User: The target is a carboxymuconolactone decarboxylase family protein.

Target sequence: MSRLSGRGAGNRSVAWSYGDLYVRPELARRDRELMCLGVLTALGDTGAQLEVHVNGALNAGLTPSEIVEALLQAVVYCGVPRAVNATLVAKKVFAERNLLPVRPTPAG

Starting antibody Fv: VH: QVQLVQSGAEVKKPGASVKVSCKASGYTFTFYAMHWVRQAPGQGLEWMGRIEPGDGDTKYAPRLQDRVTMTRDTSTSTVYMELSSLRSEDTAVYYCARLGSYSVDYWGQGTTVTVSS VL: DVVMTQSPLSLPVTLGQPASISCKSSQSLEDDDGDSYLNWFQQRPGQSPRRLIYEASKRASGVPDRFSGSGSGTDFTLKISRVEAEDVGVYYCMQFIGSTSTFGQGTRLEIK

Computed backbone of the complex, before any changes:
């Protein structure tokens, strides 16, 4: 059933912390951030959390264009308004880091 | 409390290099670009460049790109600006600044660099 | 490279009177959403600069409401509705959306 860690119960409280999830090897940090962006976009009204996780995605090596694509992917299930709100938060984060304009990823 | 604390004044000769540091505290260092701006005596502000602290990516003013290097150390939350092949016209006060579009701006206290023979 | 041009470069003003400073950019500073990424900074004598306006028209925190910004695209204006003694200094516009950033030349505001 669960493959969370294979460790005993004594480390479960440590595994809950926000930072402790991100060091677990089973899923790369960039993939964890993509999942967080999708979930937060779908929940809506999550601007503050989206801001943190757009920064986290950038720090995990995602490009601004990859982040925008992930947010656009969420339209499929959460609709245009929530995806637009998420891209506005992403744009704010990109501006704060001097990453505008968003450049298309070269074909490669 | 956000603070940007810069290294002290420098006196240099033409042809030398200078490296100015800027230690940031009171915020998440990797969430904001760090800019360098200089001001020669009696002159206006000149943007020199910025560093993206997450990955160390830099963009420089074209006029300076051959002589300026910006680096950072995320473990000490410190940004460095190095200017090489100094000339007398490089005499200026050098500021580090966090200049996000939506956030309150913060400026270091400035570092005076004097280039004289 | 985006060139920012301010006028006037020197602005003597009588206390209590309005002041207006123009800034023109060589390229549009407007993004696809219609937001213009133009900042205004104030530098008082002997001090570091501080931001007054972001996004062409939004006042930064703690900036008195006598300061206002307007304009879009390539033409921008900073207005001070009633100049006070503490407003003496140099005012700069700065573009903040290109691959590099640039300041205008500065406008020195003085009380005559």
């Amino acid at each position: 059933m669960s493959r969370l860690s294979g460790r005993g119960a004594g480390n479960r409280s440590v595994a809950w912390s926000y930072g402790d999830l991100y060091v677990r090897p089973e899923l790369a940090r960039r993939d964890r951030e993509l999942m967080c962006l999708g979930v937060l976009t779908a929940l809506g009204d999550t601007g503050a959390q989206l801001e943190v996780h757009v920064n986290g995605a950038l720090n995990a090596g995602l490009t601004p264009s990859e982040i925008v694509e992930a947010l656009l992917q969420a339209v499929v299930y959460c609709g245009v308004p929530r995806a637009v709100n998420a891209t506005l938060v992403a744009k704010k984060v990109f501006a704060e880091r001097n990453l505008l304009p968003v450049r298309p990823t070269p074909a490669g | 409390q956000v603070q940007l604390v810069q290294s002290g004044a420098e006196v240099k000769k033409p042809g030398a290099s200078v490296k100015v540091s800027c230690k940031a505290s009171g915020y998440t260092f990797t969430f904001y670009a760090m800019h360098w701006v200089r001001q020669a005596p009696g002159q206006g502000l000149e943007w020199m460049g910025r560093i993206e602290p997450g990955d160390g990516d830099t963009k420089y003013a074209p006029r300076l790109q051959d002589r300026v290097t910006m680096t950072r150390d995320t473990s000490t939350s410190t940004v460095y600006m190095e200017l090489s092949s100094l000339r007398s016209e490089d005499t200026a006060v050098y500021y580090c600044a966090r200049l996000g579009s939506y956030s309150v701006d913060y400026w270091g206290q400035g570092t005076t660099v004097t280039v004289s023979s | 490279d985006v060139v920012m041009t301010q006028s006037p470069l020197s602005l003597p003003v009588t206390l209590g009177q309005p002041a207006s400073i123009s800034c023109k950019s060589s390229q549009s500073l407007e993004d696809d959403d219609g937001d213009s990424y133009l900042n205004w900074f104030q530098q008082r004598p002997g001090q570091s600069p501080r931001r007054l306006i972001y996004e062409a028209s939004k006042r930064a925190s703690g900036v008195p409401d006598r300061f206002s910004g307007s304009g879009s695209g390539t033409d921008f204006t900073l207005k001070i509705s009633r100049v006070e003694a503490e407003d003496v200094g140099v005012y700069y516009c700065m573009q903040f959306i290109g691959s590099t950033s640039t300041f205008g030349q500065g406008t020195r505001l003085e009380i005559k």

Reply: All structures here are predicted, and every binding outcome is computed from them rather than measured.

User: With each chain numbered sequentially, the first step pairs heavy Glu52Tyr with light Asp31Ser. Does this reduce the binder's affinity for the target?

Reply: Yes, predicted affinity falls sharply. In the starting design, heavy Glu52 in CDR-H2 lies against target Arg97 and forms a salt bridge with it, while light Asp31 in CDR-L1 pairs with target Lys91. The variant has no reliable modelled placement. Removing two acids that face basic residues is a plausible cause, but their effects cannot be separated.

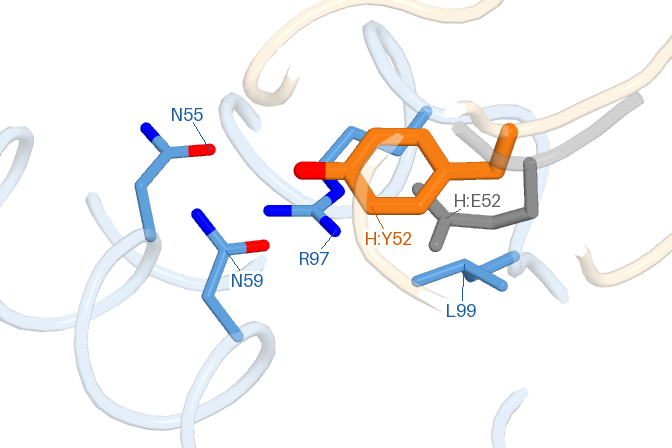
Heavy Glu52Tyr is overlaid on the earlier pose, with the old side chain gray, the new one orange and target Asn55, Asn59, Arg97 and Leu99 blue. The close-ups each come from a single predicted structure, whose polar contacts are dashed; only those that persist from model to model count as bonds in the text.

User: Does the variant with heavy Glu52Lys and heavy Ser101Tyr lose affinity?

Reply: Yes, it is predicted to lose a great deal against the starting design. Lysine puts a positive charge where glutamate pairs with target Arg97. Tyrosine adds bulk in CDR-H3, where the backbone of heavy Ser101 hydrogen-bonds to target Glu96. Repulsion or crowding could be responsible, though no dependable structure shows which.

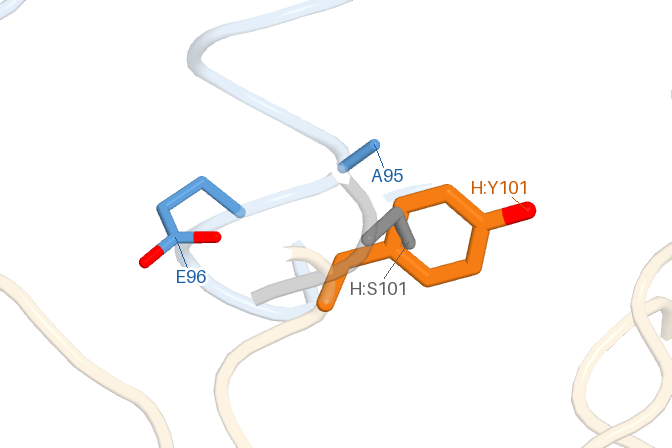
Heavy Ser101Tyr is shown with target Ala95 and Glu96.

User: Does the variant with heavy His35Tyr and heavy Glu52Leu hold on more tightly?

Reply: Seemingly not; its modelled grip is far looser, and its position on the target is uncertain. Heavy His35 in CDR-H1 rests against target Asn98, where tyrosine may be too large, and leucine cannot keep the salt bridge to target Arg97. All three variants lacking an acid at heavy 52 fare badly, which suggests the charge matters, although each carries a second mutation.

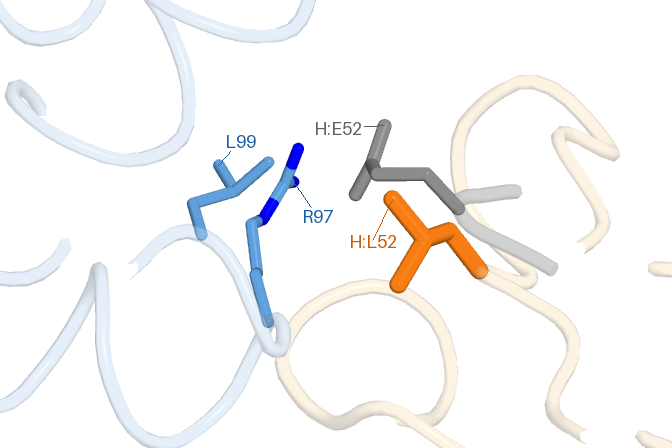
Heavy Glu52Leu is shown with target Arg97 and Leu99.

User: Does heavy Tyr102Asp alone reduce affinity?

Reply: Yes, computed affinity drops steeply. This CDR-H3 tyrosine lies across target Lys92, Ala95 and Glu96, and its backbone hydrogen-bonds to that glutamate. With aspartate, no convincing complex emerges. The likely explanation is that a broad packing surface disappears while a negative charge arrives beside target Glu96.

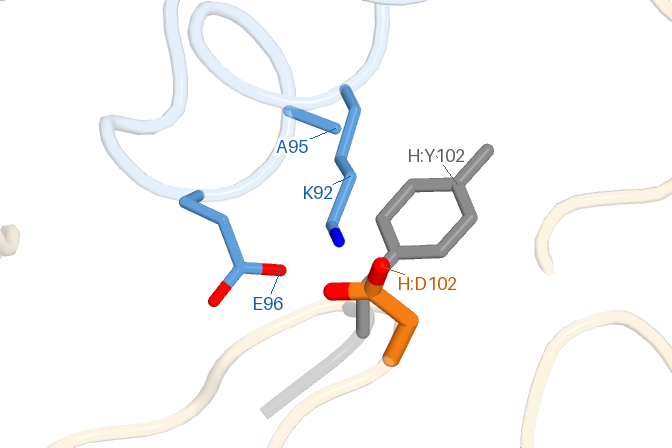
Heavy Tyr102Asp is overlaid on the earlier pose beside target Lys92, Ala95 and Glu96.

User: Does the heavy Gly100Arg variant lose affinity?

Reply: Yes, the expected loss is large. Heavy Gly100 in CDR-H3 only grazes target Glu96. Arginine might look like a partner for that acid, yet the variant cannot be placed with confidence. Perhaps there is no room for a long side chain, or the loop needs glycine's backbone freedom.

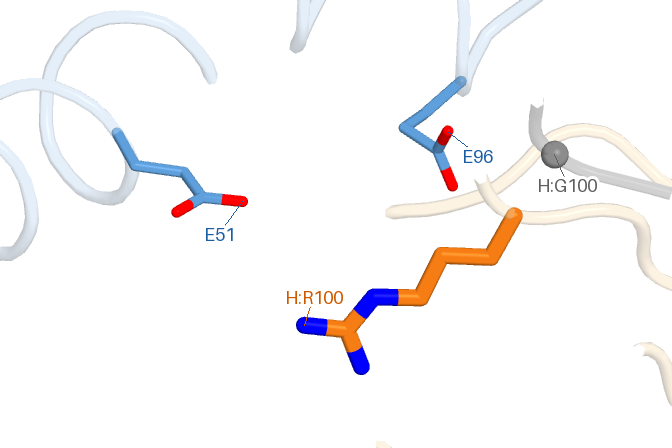
Heavy Gly100Arg is overlaid on the earlier pose beside target Glu51 and Glu96.

User: Does the light Phe96Tyr variant hold on more tightly?

Reply: Seemingly not; its predicted grip stays similar. This CDR-L3 phenylalanine has no consistent target contact, and tyrosine only brushes target Leu100. Elsewhere, heavy His35 trades packing for a hydrogen bond to target Asn98, which also bonds to the heavy Leu99 backbone. Heavy Ser101 shifts its backbone bond from target Glu96 to Ala95, and light Asp31 loses its salt bridge. These changes may cancel out. The starting design remains the best so far.

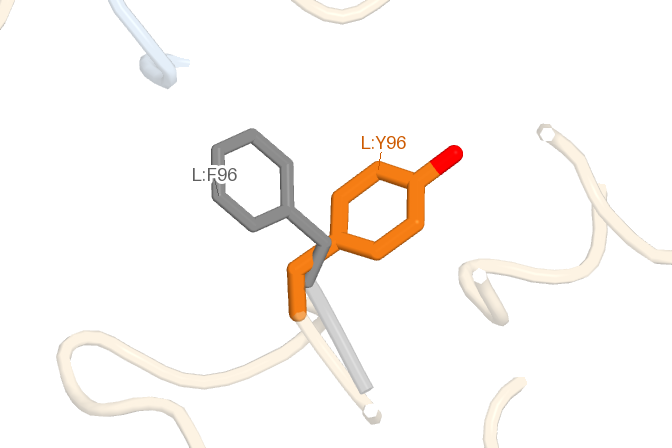
Light Phe96Tyr is shown with the old binder overlaid on the new pose and no target residue near enough to draw.

User: Does heavy Phe31Trp reduce affinity?

Reply: No, predicted affinity increases. Phenylalanine at this CDR-H1 position sits against target Val52 and Asn55. Tryptophan keeps both contacts and reaches target Glu51, so its larger ring probably covers the helix better.

The hydrogen bonds gained by heavy His35, Leu99 and Ser101 in the previous step appear here too. Heavy Ser101 again gives up its bond to target Glu96, and light Asp31 and Tyr37 lose their links to target Lys91. Heavy Trp31 is carried forward in the new best design so far.

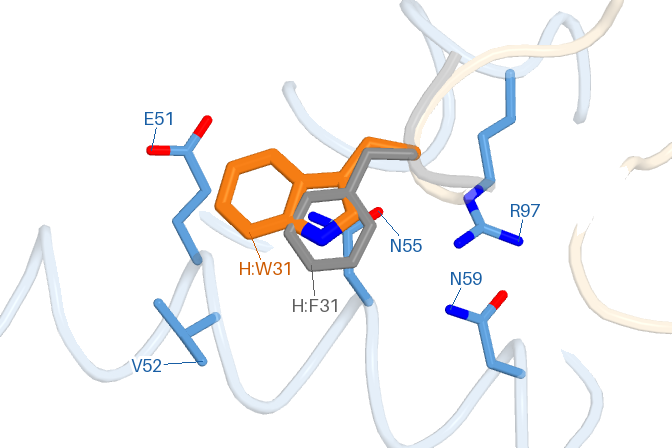
Heavy Phe31Trp is shown with target Glu51, Val52, Asn55, Asn59 and Arg97.

User: Does that design lose affinity when heavy Ala33Ser and heavy Glu52Asp are added?

Reply: No, it makes a large predicted gain. Like the alanine, heavy Ser33 nestles against target Arg97, but it adds a hydrogen bond to target Asn98 and a backbone-to-backbone bond with target Glu96. Heavy Asp52 keeps the salt bridge to target Arg97 with a shorter side chain. Heavy Arg50 picks up packing against target Asn98, while heavy Thr30 loses its bonds to target Asn59 and Arg97.

A small hydroxyl group and a shorter acid may let the loops seat more closely, but neither mutation can take the credit alone. Both join the best design so far.

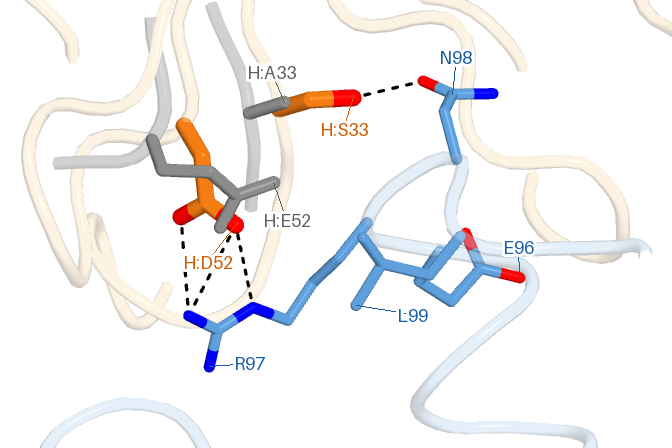
Heavy Ala33Ser and Glu52Asp are shown with target Glu96, Arg97, Asn98 and Leu99.

User: Does the light Tyr37Phe variant hold on more tightly?

Reply: Seemingly not; its computed grip is about the same. In the best design so far, this CDR-L1 tyrosine leans on target Leu100 and Pro101, and phenylalanine does likewise. The ring appears sufficient for these nonpolar partners. The mutation is not kept.

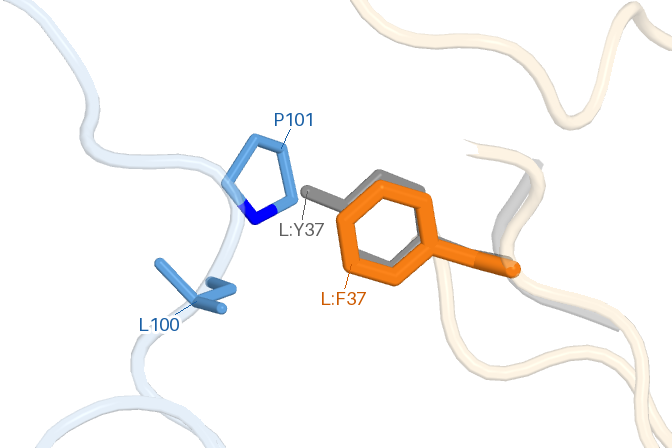
Light Tyr37Phe is shown with target Leu100 and Pro101.

User: Do heavy His35Trp and heavy Asp55Ile together reduce affinity?

Reply: Yes, modelled affinity decreases. Tryptophan preserves histidine's hydrogen bond to target Asn98. In CDR-H2, isoleucine rests on target Asn59, where aspartate only skims target Leu58, Asn59 and Arg97. New contacts link heavy Thr30 to target Arg97, heavy Leu99 to target Asn98 and light Asp33 to target Lys91.

However, heavy Ser33 loses its hydrogen bond to target Asn98, and heavy Ser101 loses its bonds to target Ala95. Added bulk may disturb this polar network, though the responsible mutation is unclear. Neither is kept.

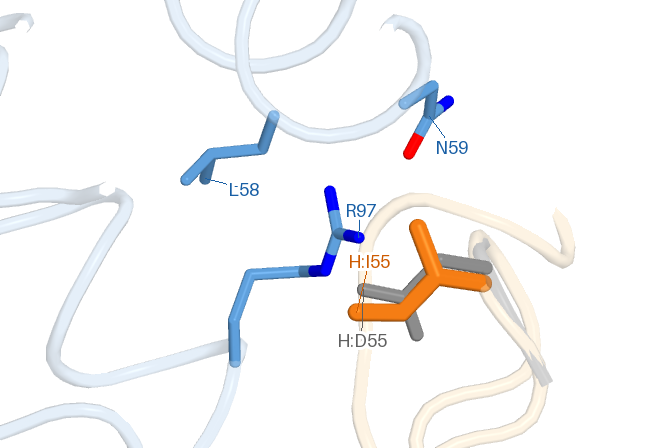
Heavy Asp55Ile is shown with target Leu58, Asn59 and Arg97.

User: Does the heavy Ser33Asn variant lose affinity?

Reply: Yes, affinity is predicted to fall, so serine stays. Asparagine retains serine's contacts, adds a hydrogen bond to the target Arg97 backbone and presses against target Asn98. Meanwhile, heavy Arg50 loses its packing with that same Asn98, and the light Ile97 backbone loses a bond to target Arg103. The larger residue may gain local contacts at the expense of the wider fit.

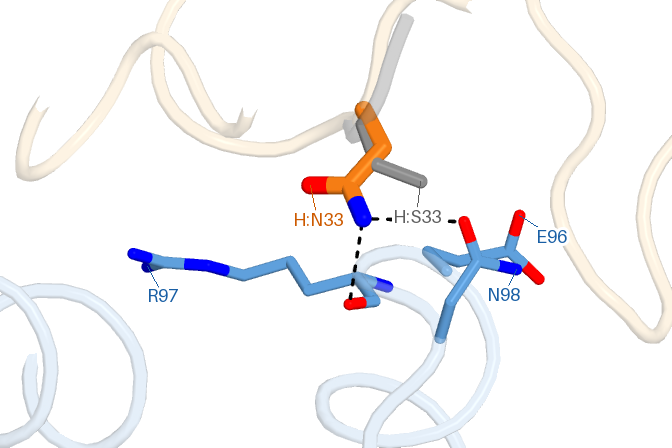
Heavy Ser33Asn is shown with target Glu96, Arg97 and Asn98.

User: Does the heavy Gly54Glu variant hold on more tightly?

Reply: Seemingly not; its predicted grip loosens greatly. This CDR-H2 glycine makes only faint contact with target Asn59 and Arg97. Glutamate settles against target Asn59, but hydrogen bonds disappear between heavy Ser101 and the target Ala95 backbone, and between light Ile97 and target Arg103. A side chain here may distort the turn or tilt the binder, although the contacts do not fully explain so large a loss. Glycine stays.

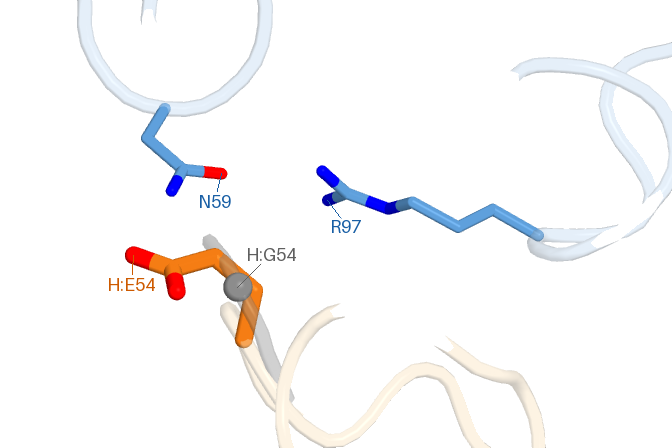
Heavy Gly54Glu is shown with target Asn59 and Arg97.

User: Does heavy Asp55Asn reduce affinity?

Reply: No, computed affinity rises. Aspartate's glancing contacts give way to a hydrogen bond with the backbone of target Leu58, and the heavy Thr30 backbone regains its bond to target Arg97. Asparagine is nearly the same size as aspartate, but its amide can donate a hydrogen bond to a backbone carbonyl. Neither charged aspartate nor the isoleucine tried earlier offers such a side-chain donor, which plausibly explains the gain. Heavy Asn55 enters the best design so far.

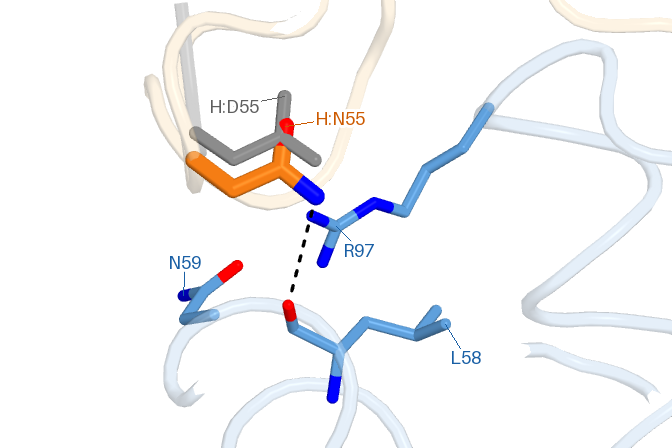
Heavy Asp55Asn is shown with target Leu58, Asn59 and Arg97.

User: Does the light Asp35Gln variant lose affinity?

Reply: No, predicted affinity is preserved. This CDR-L1 aspartate forms a salt bridge with target Lys91, whereas glutamine finds no lasting partner. The bridge seems to contribute little, as often happens when water competes for charged groups. With no clear gain, aspartate stays.

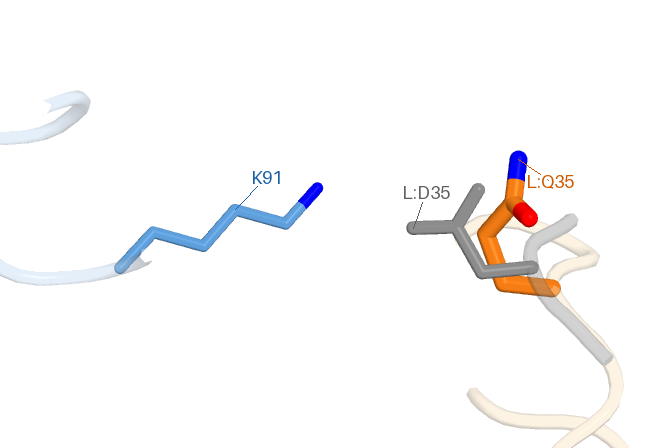
Light Asp35Gln is shown with target Lys91.

User: With heavy Asn55 now present, does the light Tyr37Phe variant hold on more tightly?

Reply: Seemingly not; its modelled grip again stays similar. Either ring lies against target Leu100 and Pro101, supporting the idea that the hydroxyl is dispensable in both backgrounds. Tyrosine is retained.

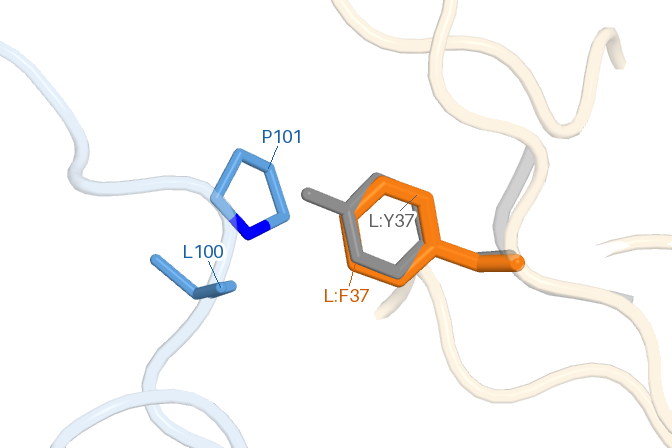
Light Tyr37Phe appears beside target Leu100 and Pro101.

User: Does light Asp33Lys reduce affinity?

Reply: No, expected affinity holds steady. Light Asp33 in CDR-L1 hardly reaches target Lys91, and lysine makes no stable target contact. Tolerance of a charge reversal suggests that this position lies at the fringe of the interface. The mutation is not carried forward.

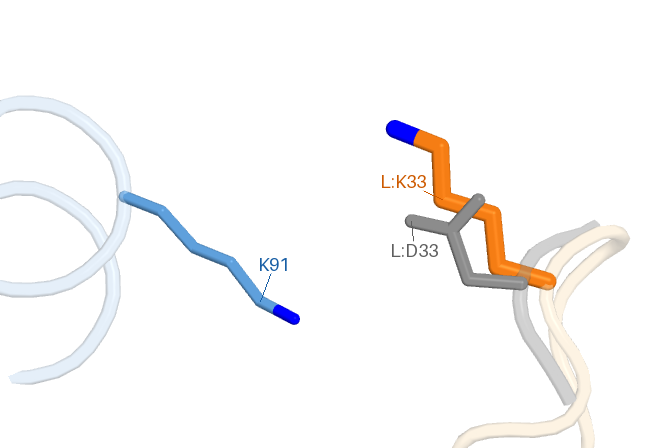
Light Asp33Lys is shown with target Lys91.

User: Does the heavy Tyr32His variant lose affinity?

Reply: No, computed affinity is about the same. This CDR-H1 tyrosine lies against target Glu96, and histidine keeps that contact while adding a hydrogen bond to it. The new bond may merely repay the cost of taking polar groups out of water. Tyrosine stays.

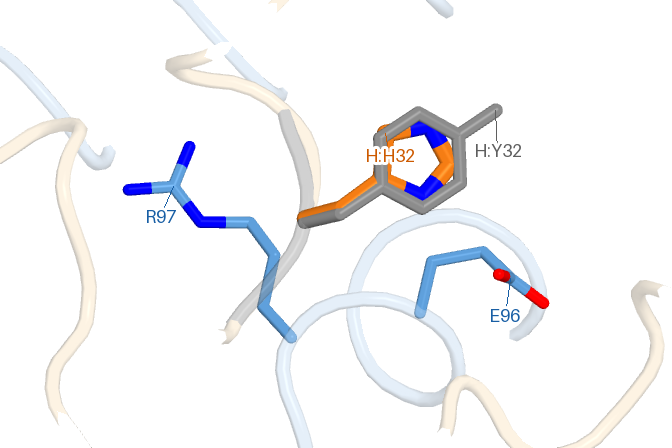
Heavy Tyr32His is shown with target Glu96 and Arg97.

User: Which design is best overall?

Reply: It is the one carrying heavy Phe31Trp, Ala33Ser, Glu52Asp and Asp55Asn, with the light chain unchanged. It is predicted to bind far better than the start, and its interface is modelled with confidence.

Final design: VH: QVQLVQSGAEVKKPGASVKVSCKASGYTFTWYSMHWVRQAPGQGLEWMGRIDPGNGDTKYAPRLQDRVTMTRDTSTSTVYMELSSLRSEDTAVYYCARLGSYSVDYWGQGTTVTVSS VL: DVVMTQSPLSLPVTLGQPASISCKSSQSLEDDDGDSYLNWFQQRPGQSPRRLIYEASKRASGVPDRFSGSGSGTDFTLKISRVEAEDVGVYYCMQFIGSTSTFGQGTRLEIK

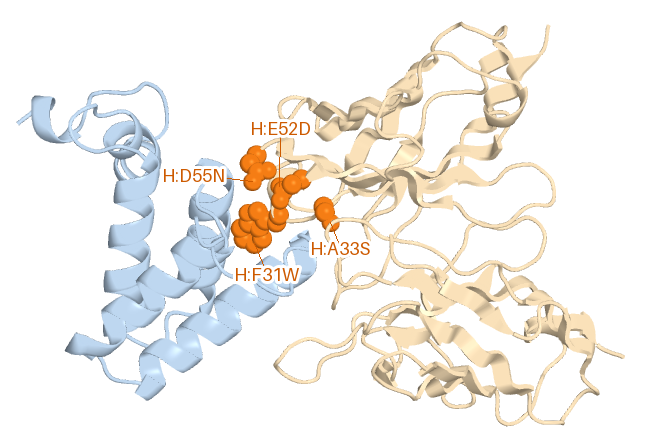
The whole final complex is shown with the target pale blue, the binder pale orange and the side chains that differ from the start as orange spheres.

User: What does this target want from a binder?

Reply: The predictions favor a close fit of the heavy chain around target Ala95 through Asn98. That means an acid at heavy 52 for target Arg97 and a small residue at heavy 33, with aspartate and serine the best pairing tried. Heavy His35, Arg50 and Leu99 help hold target Asn98. Heavy Ser101 and Ser103 hydrogen-bond to target Ala95 and Glu96, while the ring of heavy Tyr102 covers target Lys92 and Ala95. Along the neighboring helix, the predictions favor a large aromatic at heavy 31 and a compact, neutral hydrogen-bond donor at heavy 55.

The light chain appears more tolerant. Either tyrosine or phenylalanine at light 37 suits target Leu100 and Pro101, and the acids at light 33 and 35 are individually replaceable.

The predictions argue against long, charged side chains in place of heavy Gly54 or Gly100, an acid at heavy 102, and enlarging heavy Ser33 to asparagine. Paired mutations also caution against removing the acid at heavy 52 or enlarging heavy His35. An added contact seems most useful when it leaves the central network intact.